# Editing an antibody against Bsph_0375

The target was Bsph_0375, a UPF0342 family protein from Bacilli. The site was a largely helical surface that mixed hydrophobic side chains with glutamines and charged residues.

Target sequence: MVNIYNDINALEATFRKTPEFEALQAAVEVVKSDEEALNVFKNFRKIQIELQKKQLAGEELLEDELVYAQKASQLVQQNEKISAMLEAEMKLSKVIEEVNRILIKPIQGLYEDIQ

Starting antibody Fv: VH: EVQLVESGGGLVQPGGSLRLSCAASGFLLFFHSMNWVRQAPGKGLEWVGEIKGSMRSDTTHYAESVKGRFTISRDDSKNSLYLQMNSLKTEDTAVYYCARGRQSTGLWNRGINHDFPWGQGTTVTVSS VL: DIVMTQTPLSLSVTPGQPASISCKSSQSLLDGEGLFRLNWVLQKPGQSPQRLIYEFFNLDSGVPDRFSGSGSGTDFTLKISRVEAEDVGVYYCMQDLDPLTFGQGTKLEIK

In silico complex, binder last:
Amino acid sequence: MVNIYNDINALEATFRKTPEFEALQAAVEVVKSDEEALNVFKNFRKIQIELQKKQLAGEELLEDELVYAQKASQLVQQNEKISAMLEAEMKLSKVIEEVNRILIKPIQGLYEDIQ
Amino acid sequence: EVQLVESGGGLVQPGGSLRLSCAASGFLLFFHSMNWVRQAPGKGLEWVGEIKGSMRSDTTHYAESVKGRFTISRDDSKNSLYLQMNSLKTEDTAVYYCARGRQSTGLWNRGINHDFPWGQGTTVTVSS
Amino acid sequence: DIVMTQTPLSLSVTPGQPASISCKSSQSLLDGEGLFRLNWVLQKPGQSPQRLIYEFFNLDSGVPDRFSGSGSGTDFTLKISRVEAEDVGVYYCMQDLDPLTFGQGTKLEIK
Repeated sequence: MVNIYNDINALEATFRKTPEFEALQAAVEVVKSDEEALNVFKNFRKIQIELQKKQLAGEELLEDELVYAQKASQLVQQNEKISAMLEAEMKLSKVIEEVNRILIKPIQGLYEDIQ
Repeated sequence: EVQLVESGGGLVQPGGSLRLSCAASGFLLFFHSMNWVRQAPGKGLEWVGEIKGSMRSDTTHYAESVKGRFTISRDDSKNSLYLQMNSLKTEDTAVYYCARGRQSTGLWNRGINHDFPWGQGTTVTVSS
Repeated sequence: DIVMTQTPLSLSVTPGQPASISCKSSQSLLDGEGLFRLNWVLQKPGQSPQRLIYEFFNLDSGVPDRFSGSGSGTDFTLKISRVEAEDVGVYYCMQDLDPLTFGQGTKLEIK
């Protein structure tokens, strides 16, 4: 394919119309319109990112970091709006994984006889 | 340091019940799928079941051989995994391991969990 | 569930000779990041299982380079270029794409 950007733009348009994308979009708006839910989610994501950075760097997690993250996780778990948003995100991630798998499959096929 | 320690094994009669525990340290169970795996004497490794991370509503899946009899649960406040075993059969005699699976946080948690820590195992004997 | 089929189920190898173990999965083990979720696990006599290879060809820490993994799609191979006495045990292939499943195991013995 000489130019794939027309097909990429068409895929994006279709993607935005998927039930998975529309469900996430709606769930995000529900969380954004609830100030308490939004603040709980922002704090949780900040903690999650910080823990992931330490894990990538090979650093041990401190006991008080684990306790704080555990409390933040409980607040997320108790909030139905946040939980619904995270479920929608998970379903959408499976769509993205399938698209990526389809694109990688022909590349893997090129190496099949070499291995 | 990531560690998993199983406990709660023992001798139980057929038809009895037993509850296994798996204590995790060095990571949060909340972010991970967790598995139970068993090995009967002289046999191979057999997957028993899994529980998804808490952000996936604690969805569970079981091997056909244990479905309806075994229940996996998690207590995130204690960072512990449990296996409730009911209606035990002699065929359930095995060493039971817990094992950490993939992170289950959707789009943002990629590429880090290629390790696969196992516990040391706890022995369950089902005998008359 | 993804079915993992190992062959052979038993190997008897003269020290210094190569060994090869095959594993087939009932469906592709390719994940959304382009990685095959195939692992090789060794259980030495009287020990807990230990992982040798992850993502079909990456050696775990401390695993000698005489071990190698290869494969594609649904067909995977573990090779030992020169078998040593310490390699005895049962080798399992294991997938971690879907709920964990194991091959039947291949018992490696020295003759």

All structures and binding changes here were computed, not measured. Numbering runs sequentially along each chain rather than following an antibody scheme. Each mutant was made from, and compared with, the best design so far, called the current lead.

## CDR-H2, CDR-H3 and their neighbours

For the mutant combining heavy-chain K52E, I112V and H114K, binding was expected to be stronger than the starting design's. In CDR-H3, I112 had only grazed target Q52, Q55 and L56, whereas the smaller valine settled against them, and K114 came just within reach of target Q55 and L56. Position 52 in CDR-H2 made no lasting contact with either charge.

The pose shifted, bringing heavy-chain Q103 against target Q52, while light-chain S28 and L30 replaced light-chain F36 at target Q108. No single edit could take the credit, and all three were carried forward.

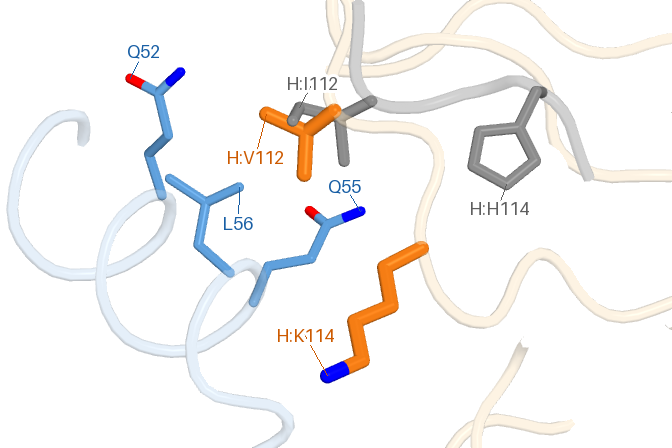
Heavy-chain I112V and H114K, with old side chains in gray, new ones in orange, and target Q52, Q55 and L56 in blue. Dashes in these pictures mark polar contacts in a single prediction; the text counts only contacts that most of the models share.

With heavy-chain R56L and G106A plus light-chain G32A, the binder's predicted hold was weaker. Heavy-chain position 56 lacked a stable contact before and after, and A106 kept the glycine's faint touch on target S93 but not E89. Light-chain A32 leaned on target E97 as the pose moved, and heavy-chain Q103 and V112 came off target Q52. That lost packing may have contributed. None of the edits was kept.

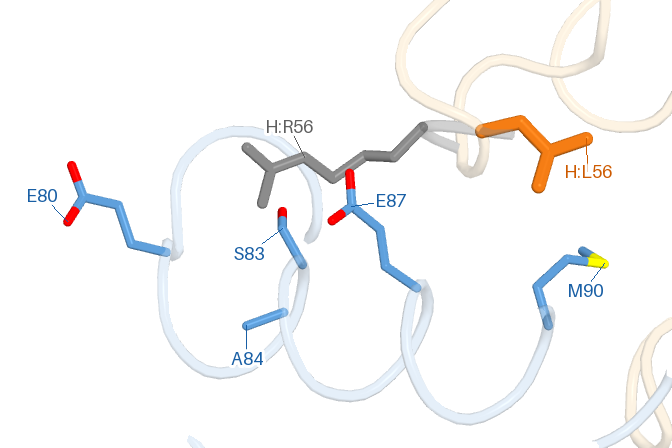
Heavy-chain R56L with target E80, S83, A84, E87 and M90.

Heavy-chain H32Q with R56S amounted to a neutral change in the prediction. In CDR-H1, glutamine gave up the histidine's hydrogen bond to target Q55, while S56 in CDR-H2 brushed target M90. The pose shifted, losing heavy-chain packing at target Q52 but adding light-chain contacts at target R101 and Q108, which may have compensated. The current lead stayed.

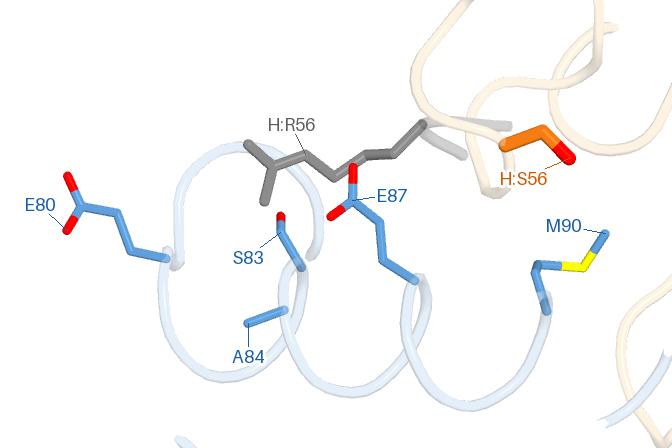
Heavy-chain R56S with target E80, S83, A84, E87 and M90.

## The first CDR of each chain

When heavy-chain F27K was tried, modelled binding dropped sharply. This CDR-H1 phenylalanine had only skimmed target L61 and L66, yet the lysine mutant could not be placed reliably on the target. Such light contacts did not explain so large a loss; the ring may have supported the loop's shape. F27 was retained.

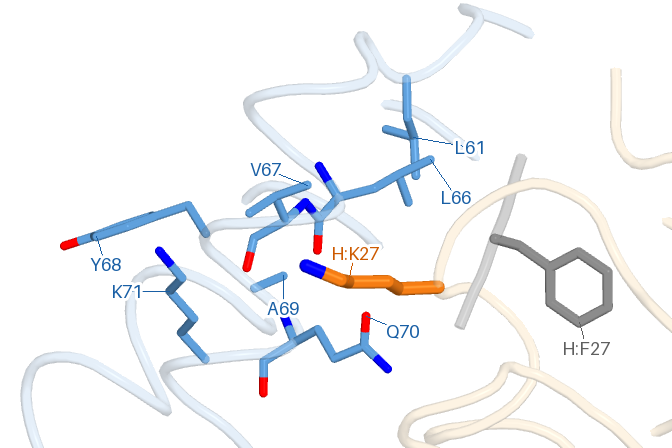
Heavy-chain F27K, laid onto the earlier design's pose, near target L61 and L66 through K71.

The light-chain G32S mutant lost predicted affinity and was dropped. The CDR-L1 glycine had lain at the edge of target N100 and I104, and serine pressed against N100 and R101. Heavy-chain R56 also reached target E87, but heavy-chain Q103 left target Q52 and light-chain S28 left target Q108. Both losses had also accompanied G32A, suggesting that even a small side chain here could disturb distant contacts.

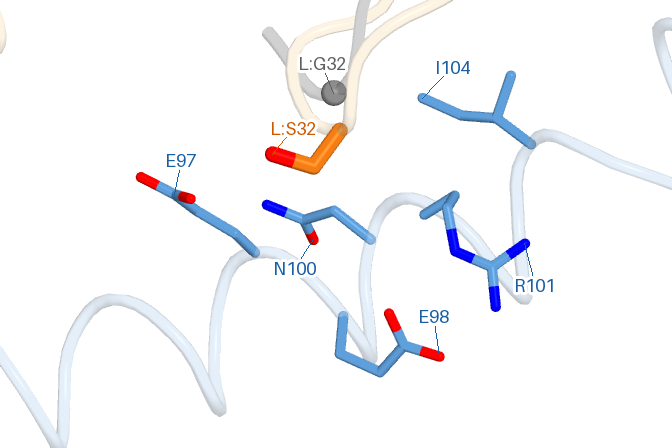
Light-chain G32S with target E97, E98, N100, R101 and I104.

Heavy-chain F31M left the antibody a far weaker binder in the model. The CDR-H1 phenylalanine had rested against target F44, Q48 and L51; with methionine, no dependable binding arrangement emerged. Methionine is hydrophobic too, so this patch probably needed the breadth and rigidity of a ring. The edit was discarded.

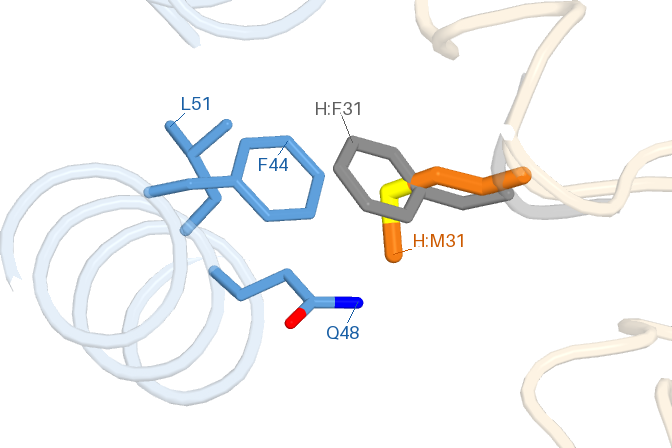
Heavy-chain F31M with target F44, Q48 and L51.

## Around the target helix from F44 to Q55

For heavy-chain Q103F, binding was expected to be stronger than the current lead's. The CDR-H3 glutamine had packed against target Q52 alone, whereas phenylalanine spread over Q48, L51, Q52 and Q55. A flat ring can cover both a leucine and the carbon stems of glutamines, which plausibly explained the gain. Heavy-chain W108 also reached target I96, although V112 lost target Q52. This mutant became the current lead.

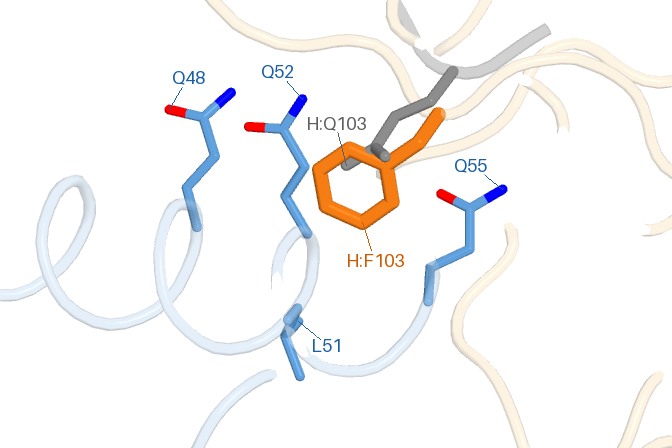
Heavy-chain Q103F with target Q48, L51, Q52 and Q55.

In the heavy-chain M55L mutant, the computed hold on the target was essentially unchanged. The CDR-H2 methionine had lain against target F44 and Q48, and leucine kept F44 while trading Q48 for L86. Either medium-sized hydrophobic side chain seemed to serve, and methionine stayed.

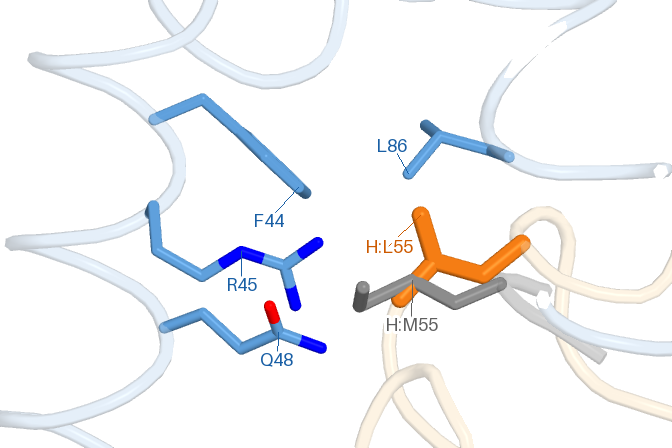
Heavy-chain M55L with target F44, R45, Q48 and L86.

Pairing heavy-chain M55L with T105L was a predicted setback. In CDR-H3, L105 kept the threonine's packing on target Q52, adding L51 and a backbone hydrogen bond to Q48. However, heavy-chain L55 now met only target F44, and heavy-chain E1 lost its backbone hydrogen bond to target E60. Since M55L alone had been neutral, T105L or the pairing was the likely cause, despite the extra local contacts. Neither edit was kept.

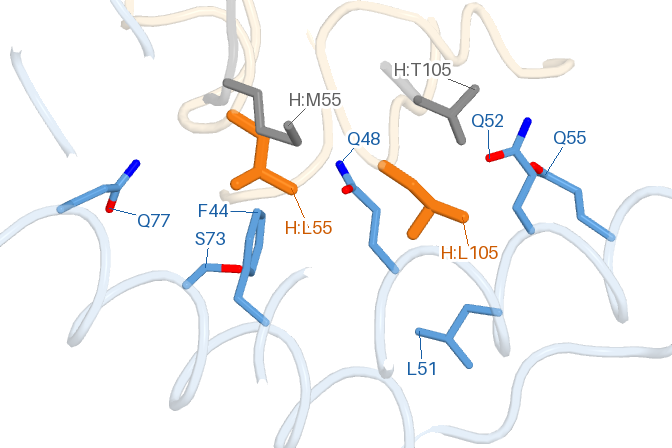
Heavy-chain M55L and T105L with target residues including F44, Q48, L51 and Q52.

## The loops surrounding CDR-H3

When heavy-chain L28V and R56E were tried together, modelled binding rose. In CDR-H1, valine kept the leucine's contacts with target L66 and Q70 but not A69. In CDR-H2, R56 had by now packed against target M90, hydrogen-bonded to S93 and formed a salt bridge with E97. Glutamate kept M90 and paired with target K94 instead.

Heavy-chain E52 also formed a salt bridge with K94, so charge complementarity may have helped, though neither edit was tested alone. Among other adjustments, heavy-chain M55 exchanged target Q48 for M90, and heavy-chain N109 hydrogen-bonded to target Q52. Both edits entered the current lead.

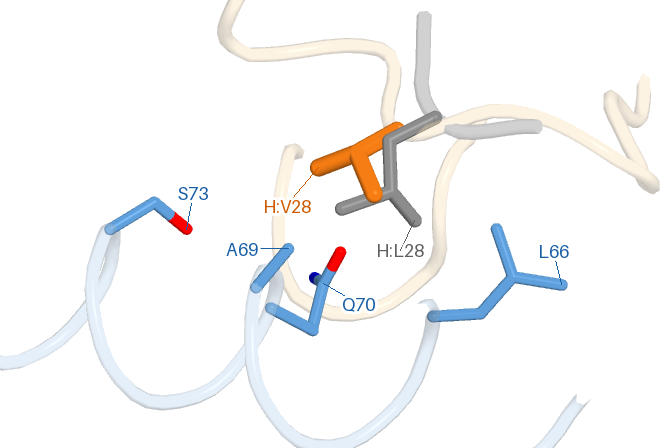
Heavy-chain L28V with target L66, A69, Q70 and S73.

The heavy-chain H32L mutant lost a great deal of predicted affinity and was rejected. Histidine had hydrogen-bonded to target Q55, which leucine's side chain cannot do, and the mutant found no convincing pose. Yet the earlier mutant containing H32Q had lost that bond without an overall penalty. The trouble may therefore have been a branched, wholly nonpolar side chain in a polar setting.

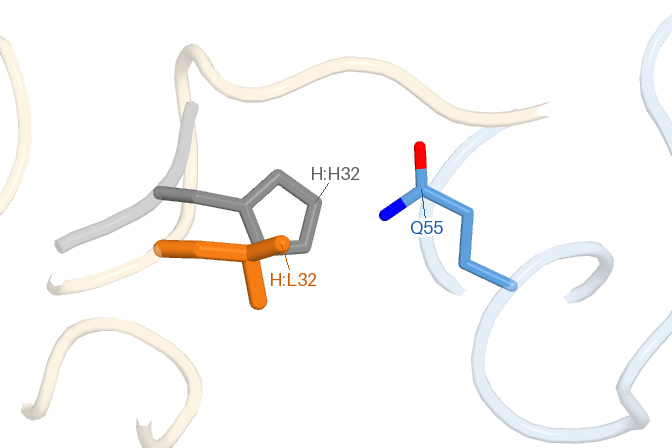
Heavy-chain H32L with target Q55.

Light-chain S28Y left the antibody about as good a binder in the model. The CDR-L1 serine's hydrogen bond to target Q108 gave way to tyrosine packing against target K105. Light-chain G32 gained a backbone hydrogen bond to target N100, while heavy-chain H32 and N109 lost their hydrogen bonds to target Q55 and Q52, respectively. The exchanges apparently balanced, and serine stayed.

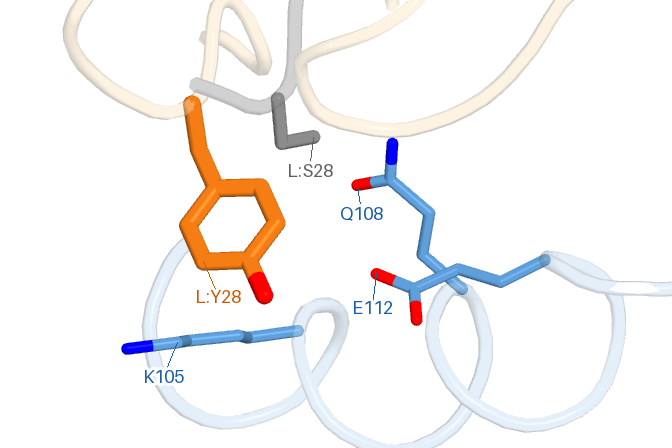
Light-chain S28Y with target K105, Q108 and E112.

For heavy-chain F30S, M55K and R110L together, binding was expected to be far weaker than the current lead's. F30 in CDR-H1 had covered target F44, S73 and Q77. M55 in CDR-H2 had nestled among target F44, L86 and M90, with a backbone hydrogen bond to E87, and R110 in CDR-H3 had rested on target E97. No trustworthy pose remained. Removing a ring and putting a charge into a hydrophobic patch were plausible causes, but the edits could not be separated. All were discarded.

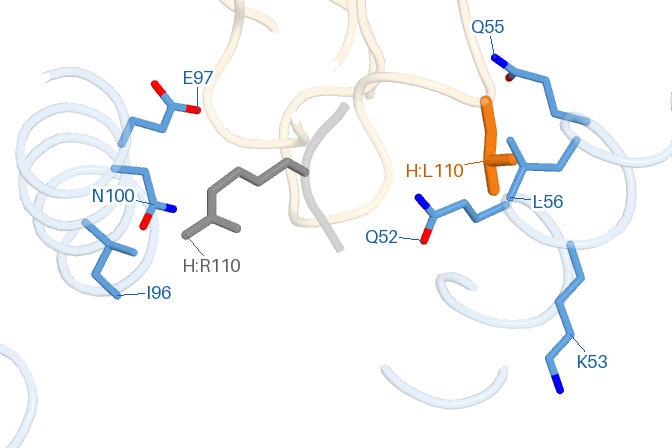
Heavy-chain R110L, laid onto the earlier design's pose, with target residues including Q52, Q55, I96 and E97.

In the heavy-chain S54F mutant, the predicted hold was weaker. The CDR-H2 serine had scarcely reached target Q77, while phenylalanine lay against V76, Q77 and L86. Heavy-chain L107 gained a backbone hydrogen bond to target E89, but heavy-chain E52 lost its salt bridge to target K94, and heavy-chain M55 and N109 came off target M90 and Q52. Making room for the ring probably cost more than it returned, and serine was retained.

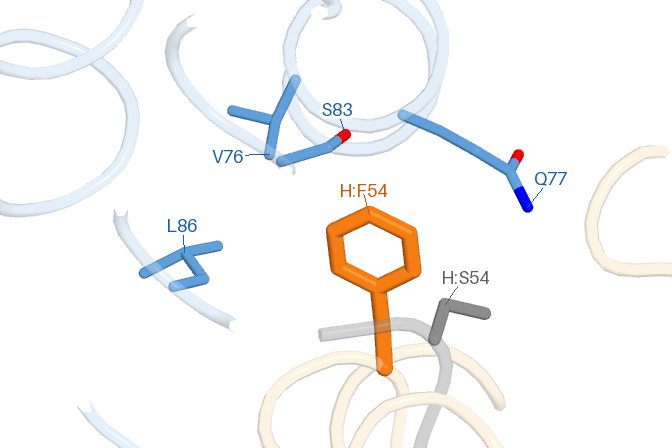
Heavy-chain S54F with target V76, Q77, S83 and L86.

Heavy-chain H32Y was a predicted improvement and was kept. Like histidine, tyrosine hydrogen-bonded to target Q55, and nearby heavy-chain V28 picked up target A69. These small contact changes only partly explained the gain. A larger ring that retained a polar group may have seated CDR-H1 better.

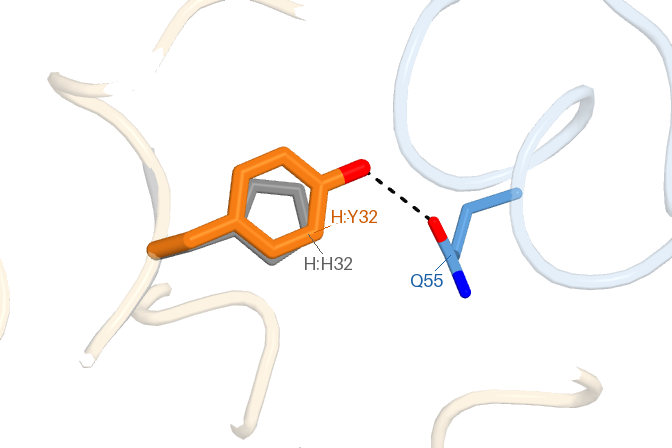
Heavy-chain H32Y with target Q55.

When heavy-chain V28E was tried with light-chain L30V, modelled binding fell steeply. Heavy-chain V28 had sat against target L66, A69 and Q70, and light-chain L30 against target I104 and Q108. The mutant had no well-defined placement. A charge facing the first patch, a shorter reach toward the second, or both could have been responsible. The current lead stood.

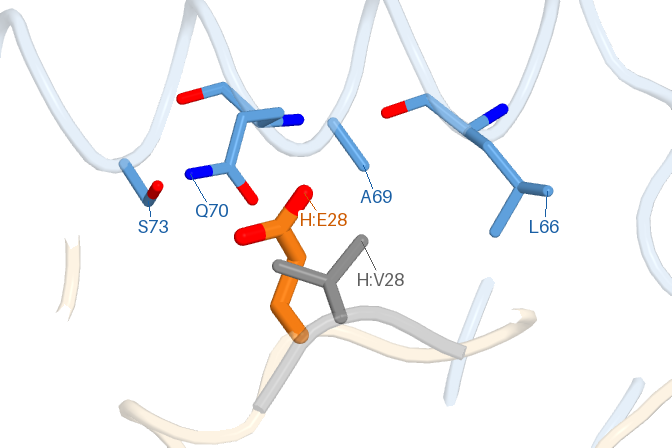
Heavy-chain V28E, laid onto the earlier design's pose, with target L66, A69, Q70 and S73.

## The whole interface

The best design carried heavy-chain L28V, H32Y, K52E, R56E, Q103F, I112V and H114K, with the light chain unchanged. It was predicted to bind far better than the start, with moderate confidence in the modelled interface.

Final design: VH: EVQLVESGGGLVQPGGSLRLSCAASGFVLFFYSMNWVRQAPGKGLEWVGEIEGSMESDTTHYAESVKGRFTISRDDSKNSLYLQMNSLKTEDTAVYYCARGRFSTGLWNRGVNKDFPWGQGTTVTVSS VL: DIVMTQTPLSLSVTPGQPASISCKSSQSLLDGEGLFRLNWVLQKPGQSPQRLIYEFFNLDSGVPDRFSGSGSGTDFTLKISRVEAEDVGVYYCMQDLDPLTFGQGTKLEIK

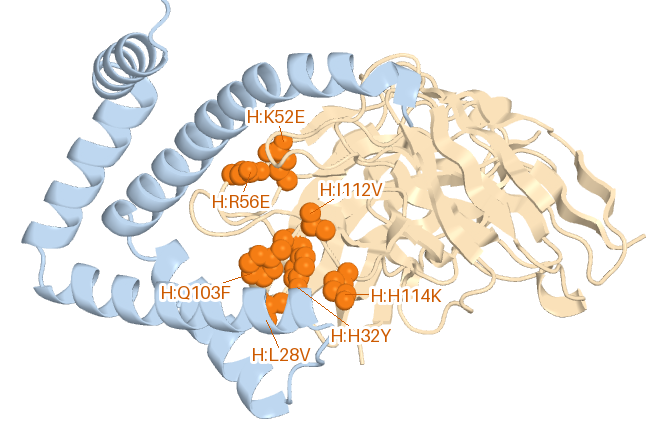
The final complex, with the target in pale blue, the binder in pale orange, and side chains that differ from the start as orange spheres.

The predictions favored aromatic rings along the target helix from F44 to Q55: heavy-chain F30 and F31 around target F44, heavy-chain F103 over target Q48, L51 and Q52, and the polar ring of heavy-chain Y32 at target Q55. Medium-sized hydrophobic side chains suited the flanking patches, with heavy-chain V28 at target L66, methionine or leucine at heavy-chain 55 near target L86, heavy-chain L107 at target L92, and light-chain L30 at target I104. Glutamates at heavy-chain 52 and 56, near target K94, both arrived in favored combinations, though only E52 kept that salt bridge in the final design.

The predictions disfavored trading away the rings of heavy-chain F27 or F31, placing leucine at heavy-chain 32, and adding bulk at heavy-chain 54, light-chain 32 and probably heavy-chain 105. Charges at heavy-chain 28 and 55 were also suspect, though tried only alongside other edits. New contacts at an edited position were not enough on their own, and had to be weighed against what the rest of the interface gave up.